# Mutating a nanobody against an ABM domain-containing protein

The site considered here, on an ABM domain-containing protein from Chloroflexota, mixes hydrophobic side chains, exposed strand backbone and acidic groups. A binder must cover the nonpolar surface while compensating any polar group that it takes out of water. Everything said here about structures and binding rests on computational prediction rather than measurement.

Target sequence: MISLHVYFNPKSGHEKSLENGISEKWITAMAKQKGFLKAVLLKKFEDSSLIKAGGKTPENVFEVISYWNSEEERLAWVAKPIHDQVFNPLIEISEEVSFTLQNVKHVWKF

Starting nanobody: QVQLQESGGGLVQAGGSLRLTCALSERLSDNWLLGWFRQPPGKEREFVASLYGRGAVTHYTDSVKGRFTISRDNAENTLYLQMNSLKTEDTAVYYCAASRRISSRKEEKYDYWGQGTQVTVSS

This is the structural model for those sequences.
Amino acid sequence: MISLHVYFNPKSGHEKSLENGISEKWITAMAKQKGFLKAVLLKKFEDSSLIKAGGKTPENVFEVISYWNSEEERLAWVAKPIHDQVFNPLIEISEEVSFTLQNVKHVWKF
Amino acid sequence: QVQLQESGGGLVQAGGSLRLTCALSERLSDNWLLGWFRQPPGKEREFVASLYGRGAVTHYTDSVKGRFTISRDNAENTLYLQMNSLKTEDTAVYYCAASRRISSRKEEKYDYWGQGTQVTVSS
Repeated sequence: MISLHVYFNPKSGHEKSLENGISEKWITAMAKQKGFLKAVLLKKFEDSSLIKAGGKTPENVFEVISYWNSEEERLAWVAKPIHDQVFNPLIEISEEVSFTLQNVKHVWKF
Repeated sequence: QVQLQESGGGLVQAGGSLRLTCALSERLSDNWLLGWFRQPPGKEREFVASLYGRGAVTHYTDSVKGRFTISRDNAENTLYLQMNSLKTEDTAVYYCAASRRISSRKEEKYDYWGQGTQVTVSS
């Protein structure tokens, strides 16, 4: 099991449209794919509150974490035309987009 | 190793056109962010244009929109910058660059760089 972390900074005036495009288009299409497990959309915590708590301020406004059975299945999704159809519009309204991958070592449920 | 090499720079009159070429190593794939930057005389290096993937998503700095076109030929492993309606302000050393990011205008986010090619626009 792996996690994909995608980081977004929207262009000025595009924060709401980016959030909507992520949830209504990109995640909706991703959720139909073989090997998809779950996703979480995160928004940066309020900067003043985070600084007061002693936390690092992230560079990104949004983070999307998706969990997949395998990298092979995630890459099969990325190779489909529908992926670009739902993801490319998100890139166009963003100043910064980046990603990383992690291996999921253990999951705890309480 | 990723390697990039620019060519096609030179001297051109204002209002003219020039096409810059960046030869890409075979290790670059569709999942790379490719960009053009320029350094005007006595100024910091600045973002010009970027292209992600097969060229479906492009970004341009405002001063070049409508005049410059970034494109890629996957068969020839080549990145292009078509520069039309050139102005004296476009005089700079032009660099191609590559990043594992999906999108960025910040030069510190690009990991691989060419050596640069001089473009001089005369009045």

Numbering is sequential along each chain and follows no antibody scheme.

Initially, the nanobody's CDR2 loop rests on a target helix, with Tyr52, Val57 and His59 all against the target's Ile91. Its CDR3 loop pairs backbone to backbone with the target's strand residue Val97. Each variant is compared with the parent sequence, meaning the best design up to that point.

## Ile102Thr/Ser103Gly

Ile102Thr/Ser103Gly is predicted to weaken binding greatly, leaving no reliable pose. Both CDR3 residues originally hydrogen-bond to the backbone of target Val97, and Ile102 also packs against target Phe87, Ile91, Val97 and Phe99. Threonine brings a hydroxyl to this hydrophobic patch and glycine loosens the loop; either could be responsible.

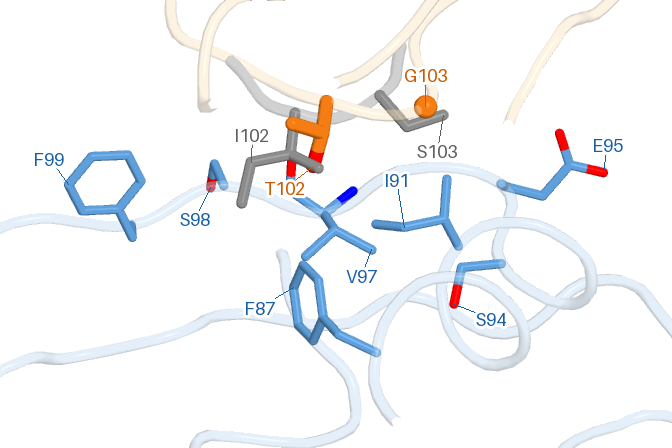
Ile102Thr/Ser103Gly near target Phe87, Ile91, Val97 and Phe99, with old side chains gray, new ones orange and target residues blue. Each close-up shows one of several predicted models, with close polar atoms joined by dashes; a bond that most other predictions lack is treated as absent in the text.

## Ile102Val

With Ile102Val applied, predicted binding is reduced. Valine keeps the backbone pairing and most of the packing but, being one carbon shorter, no longer reaches target Phe87. That loss plausibly accounts for the decline in this background.

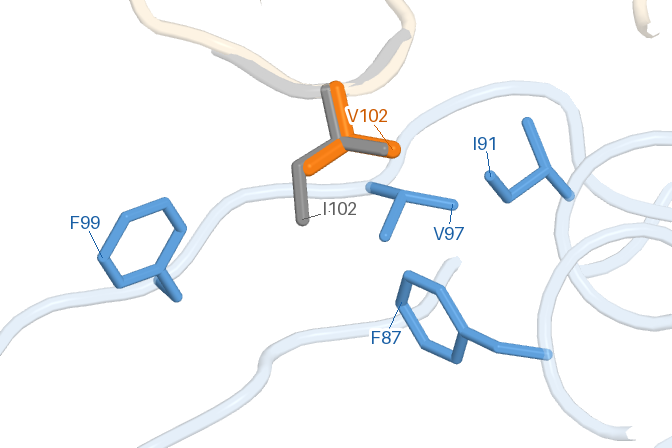
Ile102Val beside target Phe87, Ile91, Val97 and Phe99.

## Arg101Lys

The Arg101Lys variant's computed affinity is far lower than that of the parent sequence. Arg101, in CDR3, lies against target Ser98 and hydrogen-bonds to it, whereas the lysine variant cannot be placed with confidence. Positive charge is evidently insufficient here, and the broad, flat end of arginine may matter.

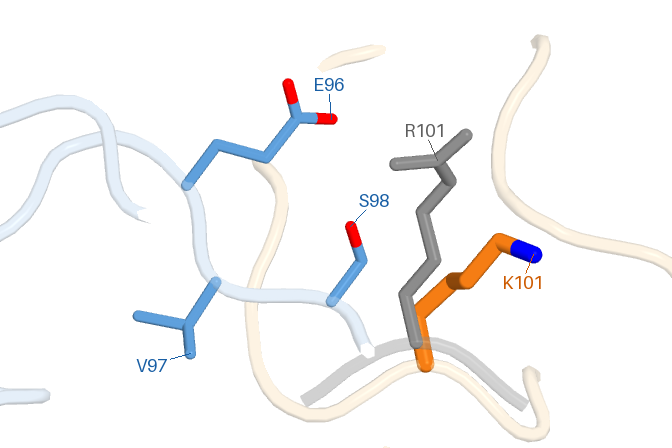
Arg101Lys beside target Glu96, Val97 and Ser98.

## Tyr52Ile/Lys106Asn

Tyr52Ile/Lys106Asn sharply weakens predicted binding, and no dependable complex emerges. The variant removes both a CDR2 ring that covers target Ile91 and a CDR3 positive charge that grazes target Glu96. Their contributions cannot be separated.

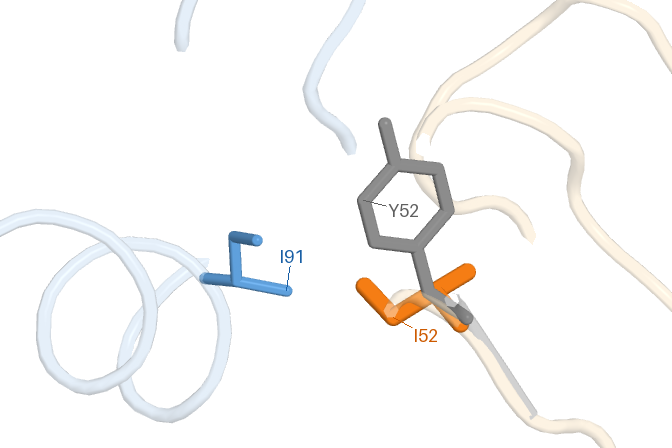
Tyr52Ile beside target Ile91.

## Ser104Glu

With Ser104Glu applied, binding is expected to be greatly reduced. The CDR3 serine hydrogen-bonds to target Glu96, while the variant has no well-defined pose. A longer side chain ending in a carboxylate probably both crowds and repels that glutamate.

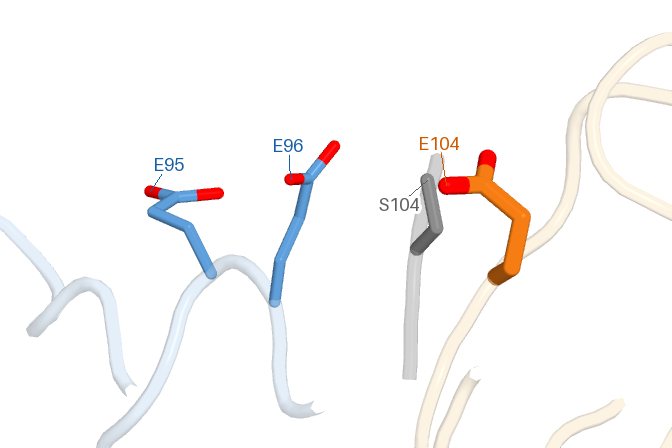
Ser104Glu beside target Glu95 and Glu96.

## Lys109Arg

The Lys109Arg variant's modelled affinity is higher than that of the parent sequence. This CDR3 position keeps its salt bridge to target Glu59, and binder Lys106 now packs against target Glu96. Arginine may engage the carboxylate with better geometry, helping the loop settle. The mutation is carried forward.

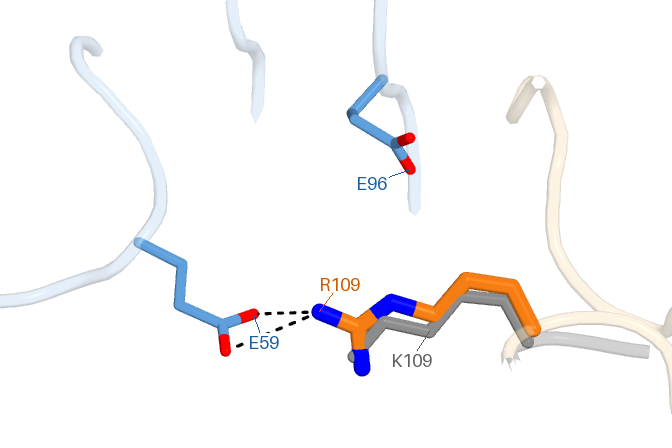
Lys109Arg with target Glu59 and Glu96.

## Ile102Val/Ser103Gln

Ile102Val/Ser103Gln is predicted to improve binding greatly. Both positions stay paired with target Val97, although valine again gives up target Phe87 and binder Arg101 loses its hydrogen bond to target Ser98. Since valine alone was unfavorable in the earlier background, the gain probably comes from glutamine or from the combination, but the contact changes do not explain its size. Both mutations enter the parent sequence.

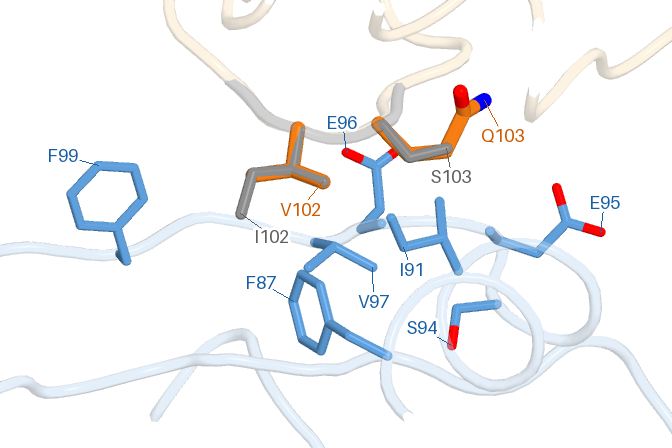
Ile102Val/Ser103Gln with target Phe87, Ile91, Val97 and Phe99.

## Arg109Gly

With Arg109Gly applied, predicted binding is essentially maintained. Glycine abandons the salt bridge to target Glu59 and makes no lasting contact of its own. Despite the earlier benefit of arginine, this ion pair appears dispensable in the present background. The parent sequence keeps Arg109.

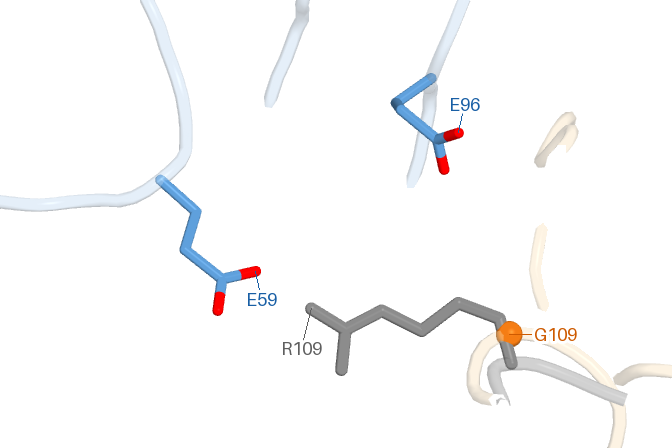
Arg109Gly with target Glu59 and Glu96.

## Ser104Gln/Arg109Leu

The Ser104Gln/Arg109Leu variant's computed affinity is far lower, and its pose is unresolved. The replaced residues hydrogen-bond to target Glu96 and pair with target Glu59, respectively. Because position 109 tolerates glycine, suspicion falls on enlarging Ser104, though leucine could carry its own penalty.

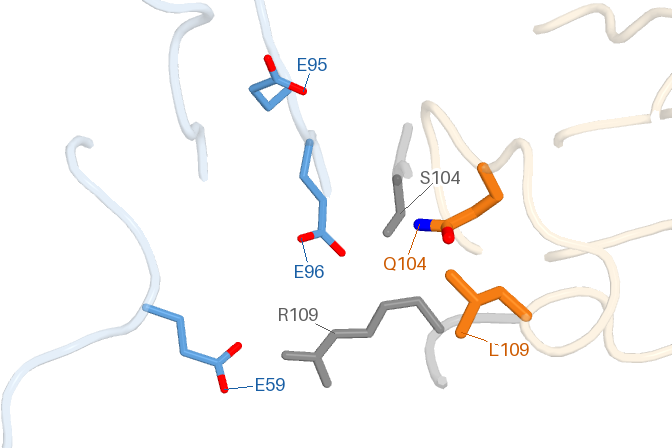
Ser104Gln/Arg109Leu near target Glu59, Glu95 and Glu96.

## Gln103Phe

Gln103Phe markedly weakens modelled binding. The backbone still pairs with target Val97, but the ring packs on target Ile91 and Glu95 instead. Binder Val102 reaches target Phe87, and binder Arg109 gains a salt bridge to target Glu96.

In CDR2, however, His59 loses the hydrogen bonds it makes in the parent sequence to the backbone of target Ile91 and Ser94, and Val57 leaves target Glu92. The bulky ring seems to displace the neighboring loop, at a cost exceeding those gains.

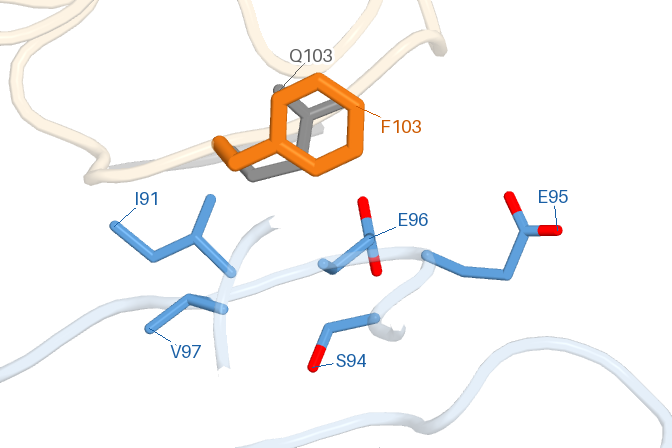
Gln103Phe among target Ile91, Ser94, Glu95 and Val97.

## Arg54Tyr/Lys106Asn

With Arg54Tyr/Lys106Asn applied, binding is predicted to fall steeply. In the parent sequence, Arg54 of CDR2 forms a salt bridge with Asp84 on the target helix, whereas tyrosine finds no stable partner. Asn106 only brushes target Glu96, against which lysine packs. Both mutations withdraw positive charge from an acidic surface, and either may be costly.

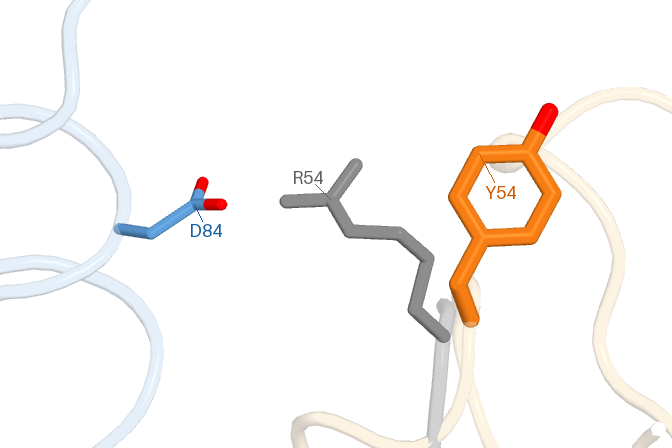
Arg54Tyr beside target Asp84.

## Thr58His/Arg105Asp

The Thr58His/Arg105Asp variant's expected affinity is lower than that of the parent sequence. Position 58, in CDR2, makes no persistent contact in either form. Arg105, in CDR3, lies near target Lys11 but forms a salt bridge with target Glu95 and a backbone hydrogen bond to target Glu96. Aspartate loses these interactions and places negative charge near Glu96, making it the likelier cause.

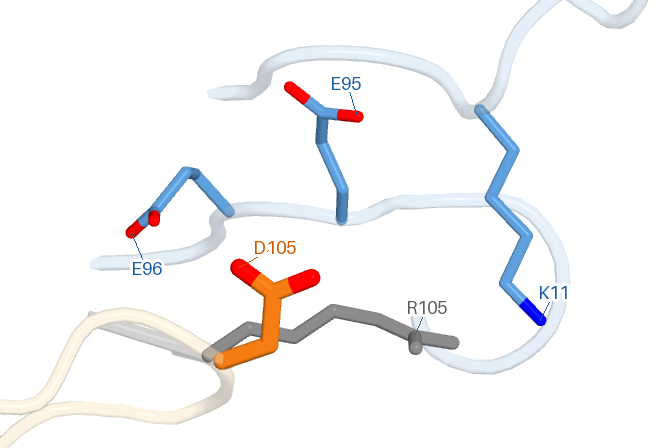
Arg105Asp among target Lys11, Glu95 and Glu96.

## Ser104Val/Lys106Tyr

Ser104Val/Lys106Tyr is predicted to weaken binding severely, yielding no credible pose. Both original residues contact target Glu96. Valine cannot replace the serine's hydrogen bond, and tyrosine lacks the lysine's complementary charge, so either or both may unsettle the loop.

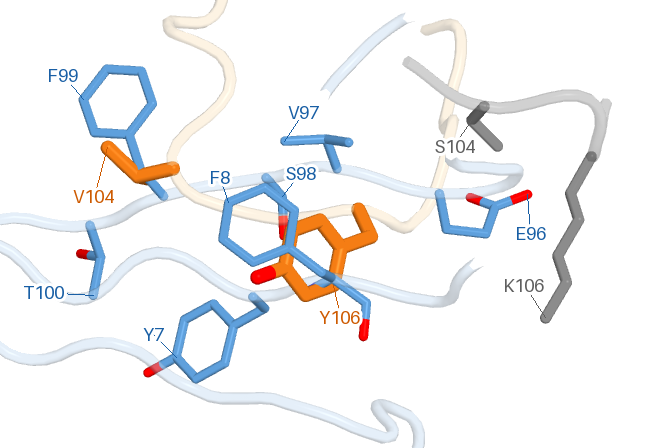
Ser104Val/Lys106Tyr laid onto the earlier design's pose, near target Glu96, Val97 and Ser98.

## Ala56Ser/His59Asp

With Ala56Ser/His59Asp applied, computed binding stays about the same. In CDR2, Ser56 adds a hydrogen bond to target Asn88, while Asp59 gives up the histidine's packing and its bonds to the target backbone, and merely skims target Lys11. Binder Gln103 gains contact with target Ile91, but binder Val57 and Lys106 lose packing on target Glu92 and Glu96, respectively. Gains and losses may cancel, and neither mutation is kept.

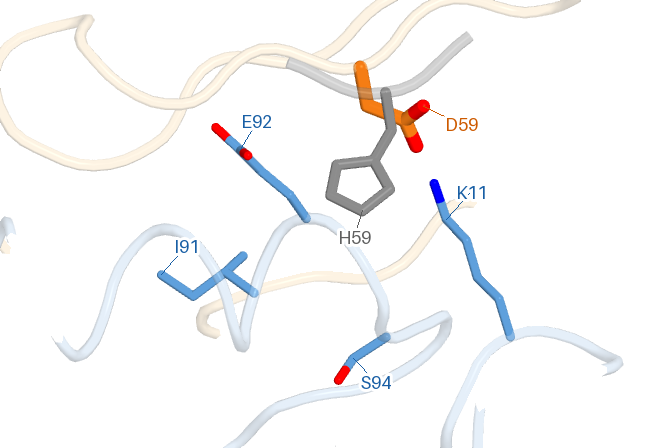
His59Asp near target Lys11, Ile91, Glu92 and Ser94.

## Gly55Val/Arg101Tyr

The Gly55Val/Arg101Tyr variant's predicted affinity exceeds that of the parent sequence. Val55, in CDR2, makes a new backbone hydrogen bond to target Asn88, and neighboring Arg54 gains bonds to the backbone of target Ala79 and Lys80. Tyr101 packs on target Ser98 as arginine did, and binder Ser104 now also packs on target Glu96.

Valine may stiffen CDR2 while tyrosine preserves a flat face against the strand, but neither can be credited alone. Both are carried forward.

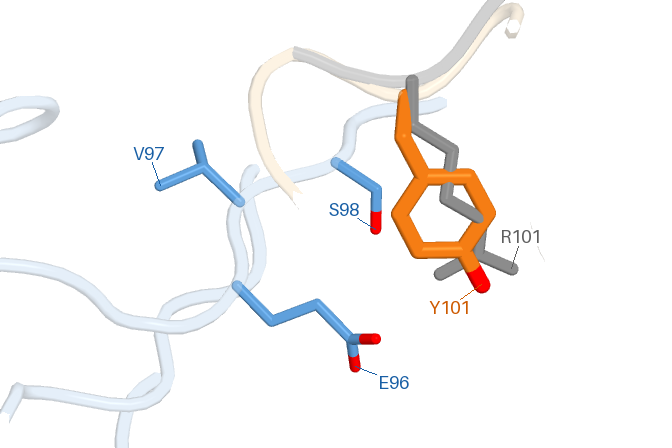
Arg101Tyr beside target Glu96, Val97 and Ser98.

## Tyr101Ile

Tyr101Ile weakens predicted binding. Isoleucine still touches target Ser98, but binder Ser104 no longer packs on target Glu96. Together with the lysine result, this suggests that position 101 prefers a long side chain with a planar end.

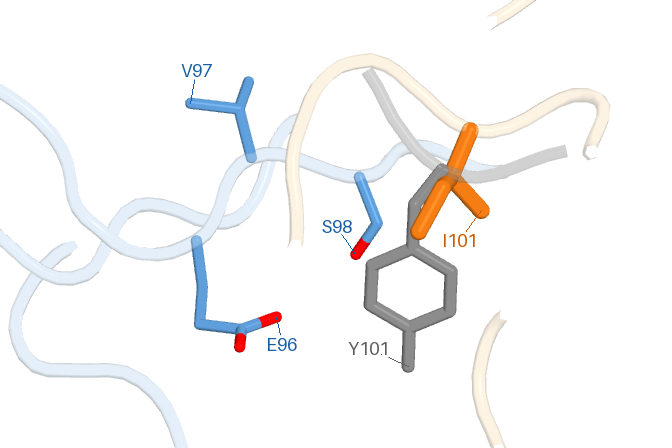
Tyr101Ile beside target Glu96, Val97 and Ser98.

## Gln103Asn/Arg105Asn

With Gln103Asn/Arg105Asn applied, modelled binding is reduced. Asn103 retains the packing and strand pairing and adds hydrogen bonds to the backbone of target Ser94 and Glu95, while binder His59 loses its own bond to Ser94. Asn105 surrenders the salt bridge to target Glu95, although binder Lys106 gains one to target Glu96. The new polar contacts apparently fail to repay the losses, and the two mutations' shares remain unknown.

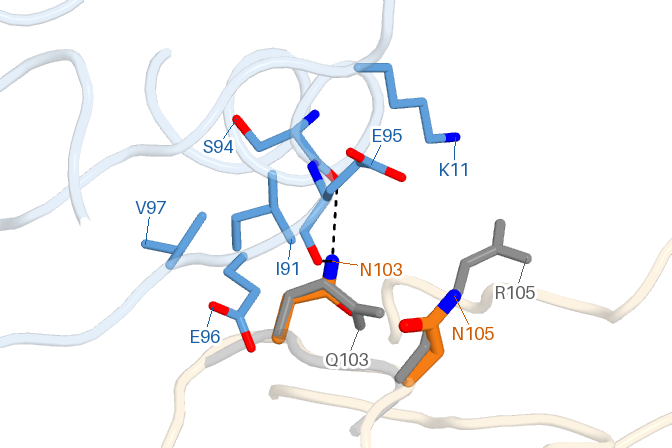
Gln103Asn/Arg105Asn near target Lys11, Ser94, Glu95 and Glu96.

## Val102Pro/Arg109Pro

The Val102Pro/Arg109Pro variant's computed affinity is far lower, with no trustworthy pose. Proline lacks an amide hydrogen and restricts the backbone, so at position 102 it probably disrupts pairing with target Val97. At position 109 it removes the salt bridges that the parent sequence makes with target Glu59 and Glu96, and may distort CDR3 further.

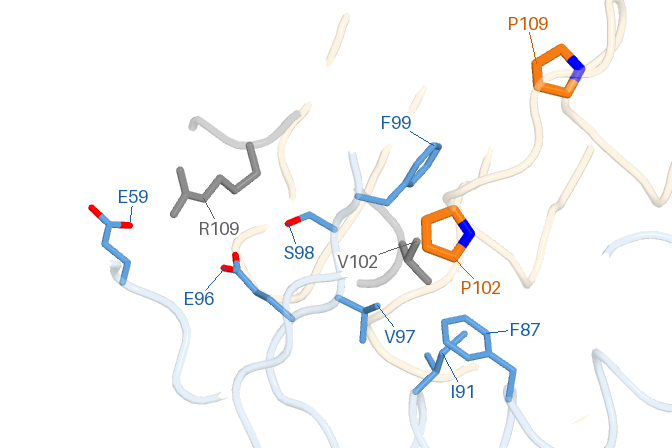
Val102Pro/Arg109Pro near target Glu59, Glu96, Val97 and Phe99.

## Tyr101Arg/Val102Tyr

Tyr101Arg/Val102Tyr is predicted to weaken binding greatly. Arg101 still packs on target Ser98, Tyr102 extends its contacts to target Phe87 and Ser98, and binder Arg105 gains a backbone hydrogen bond to target Glu96. However, binder Arg54 loses its bond to target Lys80, and binder Ser104 and Arg109 lose their packing and salt bridge, respectively, with target Glu96. Since arginine served at position 101 earlier, an oversized ring at 102 is the likelier cause, though the reversion may contribute.

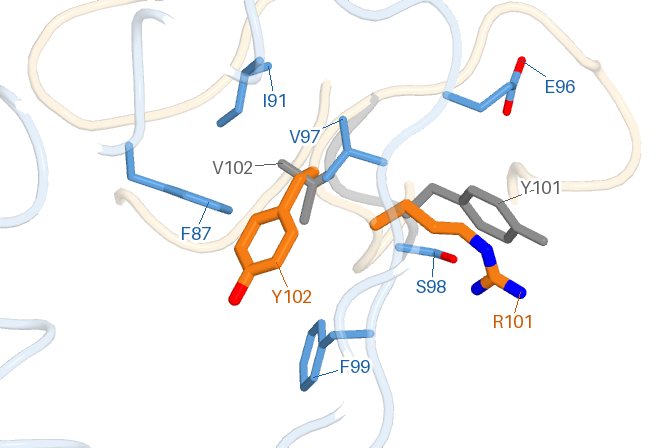
Tyr101Arg/Val102Tyr near target Phe87, Ile91, Val97, Ser98 and Phe99.

## The resulting design and the demands of the site

The best design overall carries Gly55Val/Arg101Tyr/Ile102Val/Ser103Gln/Lys109Arg. It is predicted to bind far better than the starting nanobody, and its interface is modelled with confidence.

Final sequence: QVQLQESGGGLVQAGGSLRLTCALSERLSDNWLLGWFRQPPGKEREFVASLYGRVAVTHYTDSVKGRFTISRDNAENTLYLQMNSLKTEDTAVYYCAASRYVQSRKEERYDYWGQGTQVTVSS

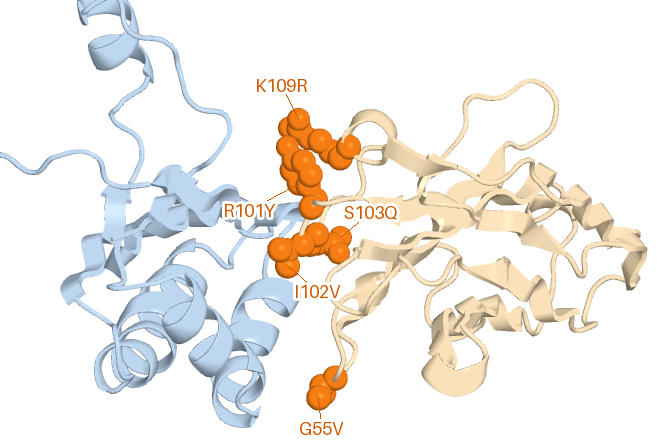
The final complex, with the target pale blue, the binder pale orange and side chains that differ from the start as orange spheres.

The predictions favor a CDR3 whose positions 102 and 103 pair with the backbone of target Val97. Position 102 suits a branched aliphatic residue against target Ile91, Val97 and Phe99, with valine succeeding alongside Gln103. Position 101 favors a flat-ended side chain, tyrosine or arginine, over target Ser98.

Along the acidic strand, the models favor a small hydrogen-bond donor, serine, at binder position 104 and positive residues at 105 and 106, facing target Glu95 and Glu96. Arg109 is preferred to lysine, although its salt bridge to target Glu59 appears expendable. In CDR2, the favored arrangement has Tyr52 and Val57 covering target Ile91, Arg54 paired with target Asp84, and the backbone of Val55 bonded to target Asn88. Several of these preferences rest only on paired mutations.

The predictions argue against enlarging Ser104, bringing acidic groups near target Glu96, and placing aromatic rings, proline or glycine in the segment paired with the strand. Additional contacts at one position appear worthwhile only when both loops remain seated.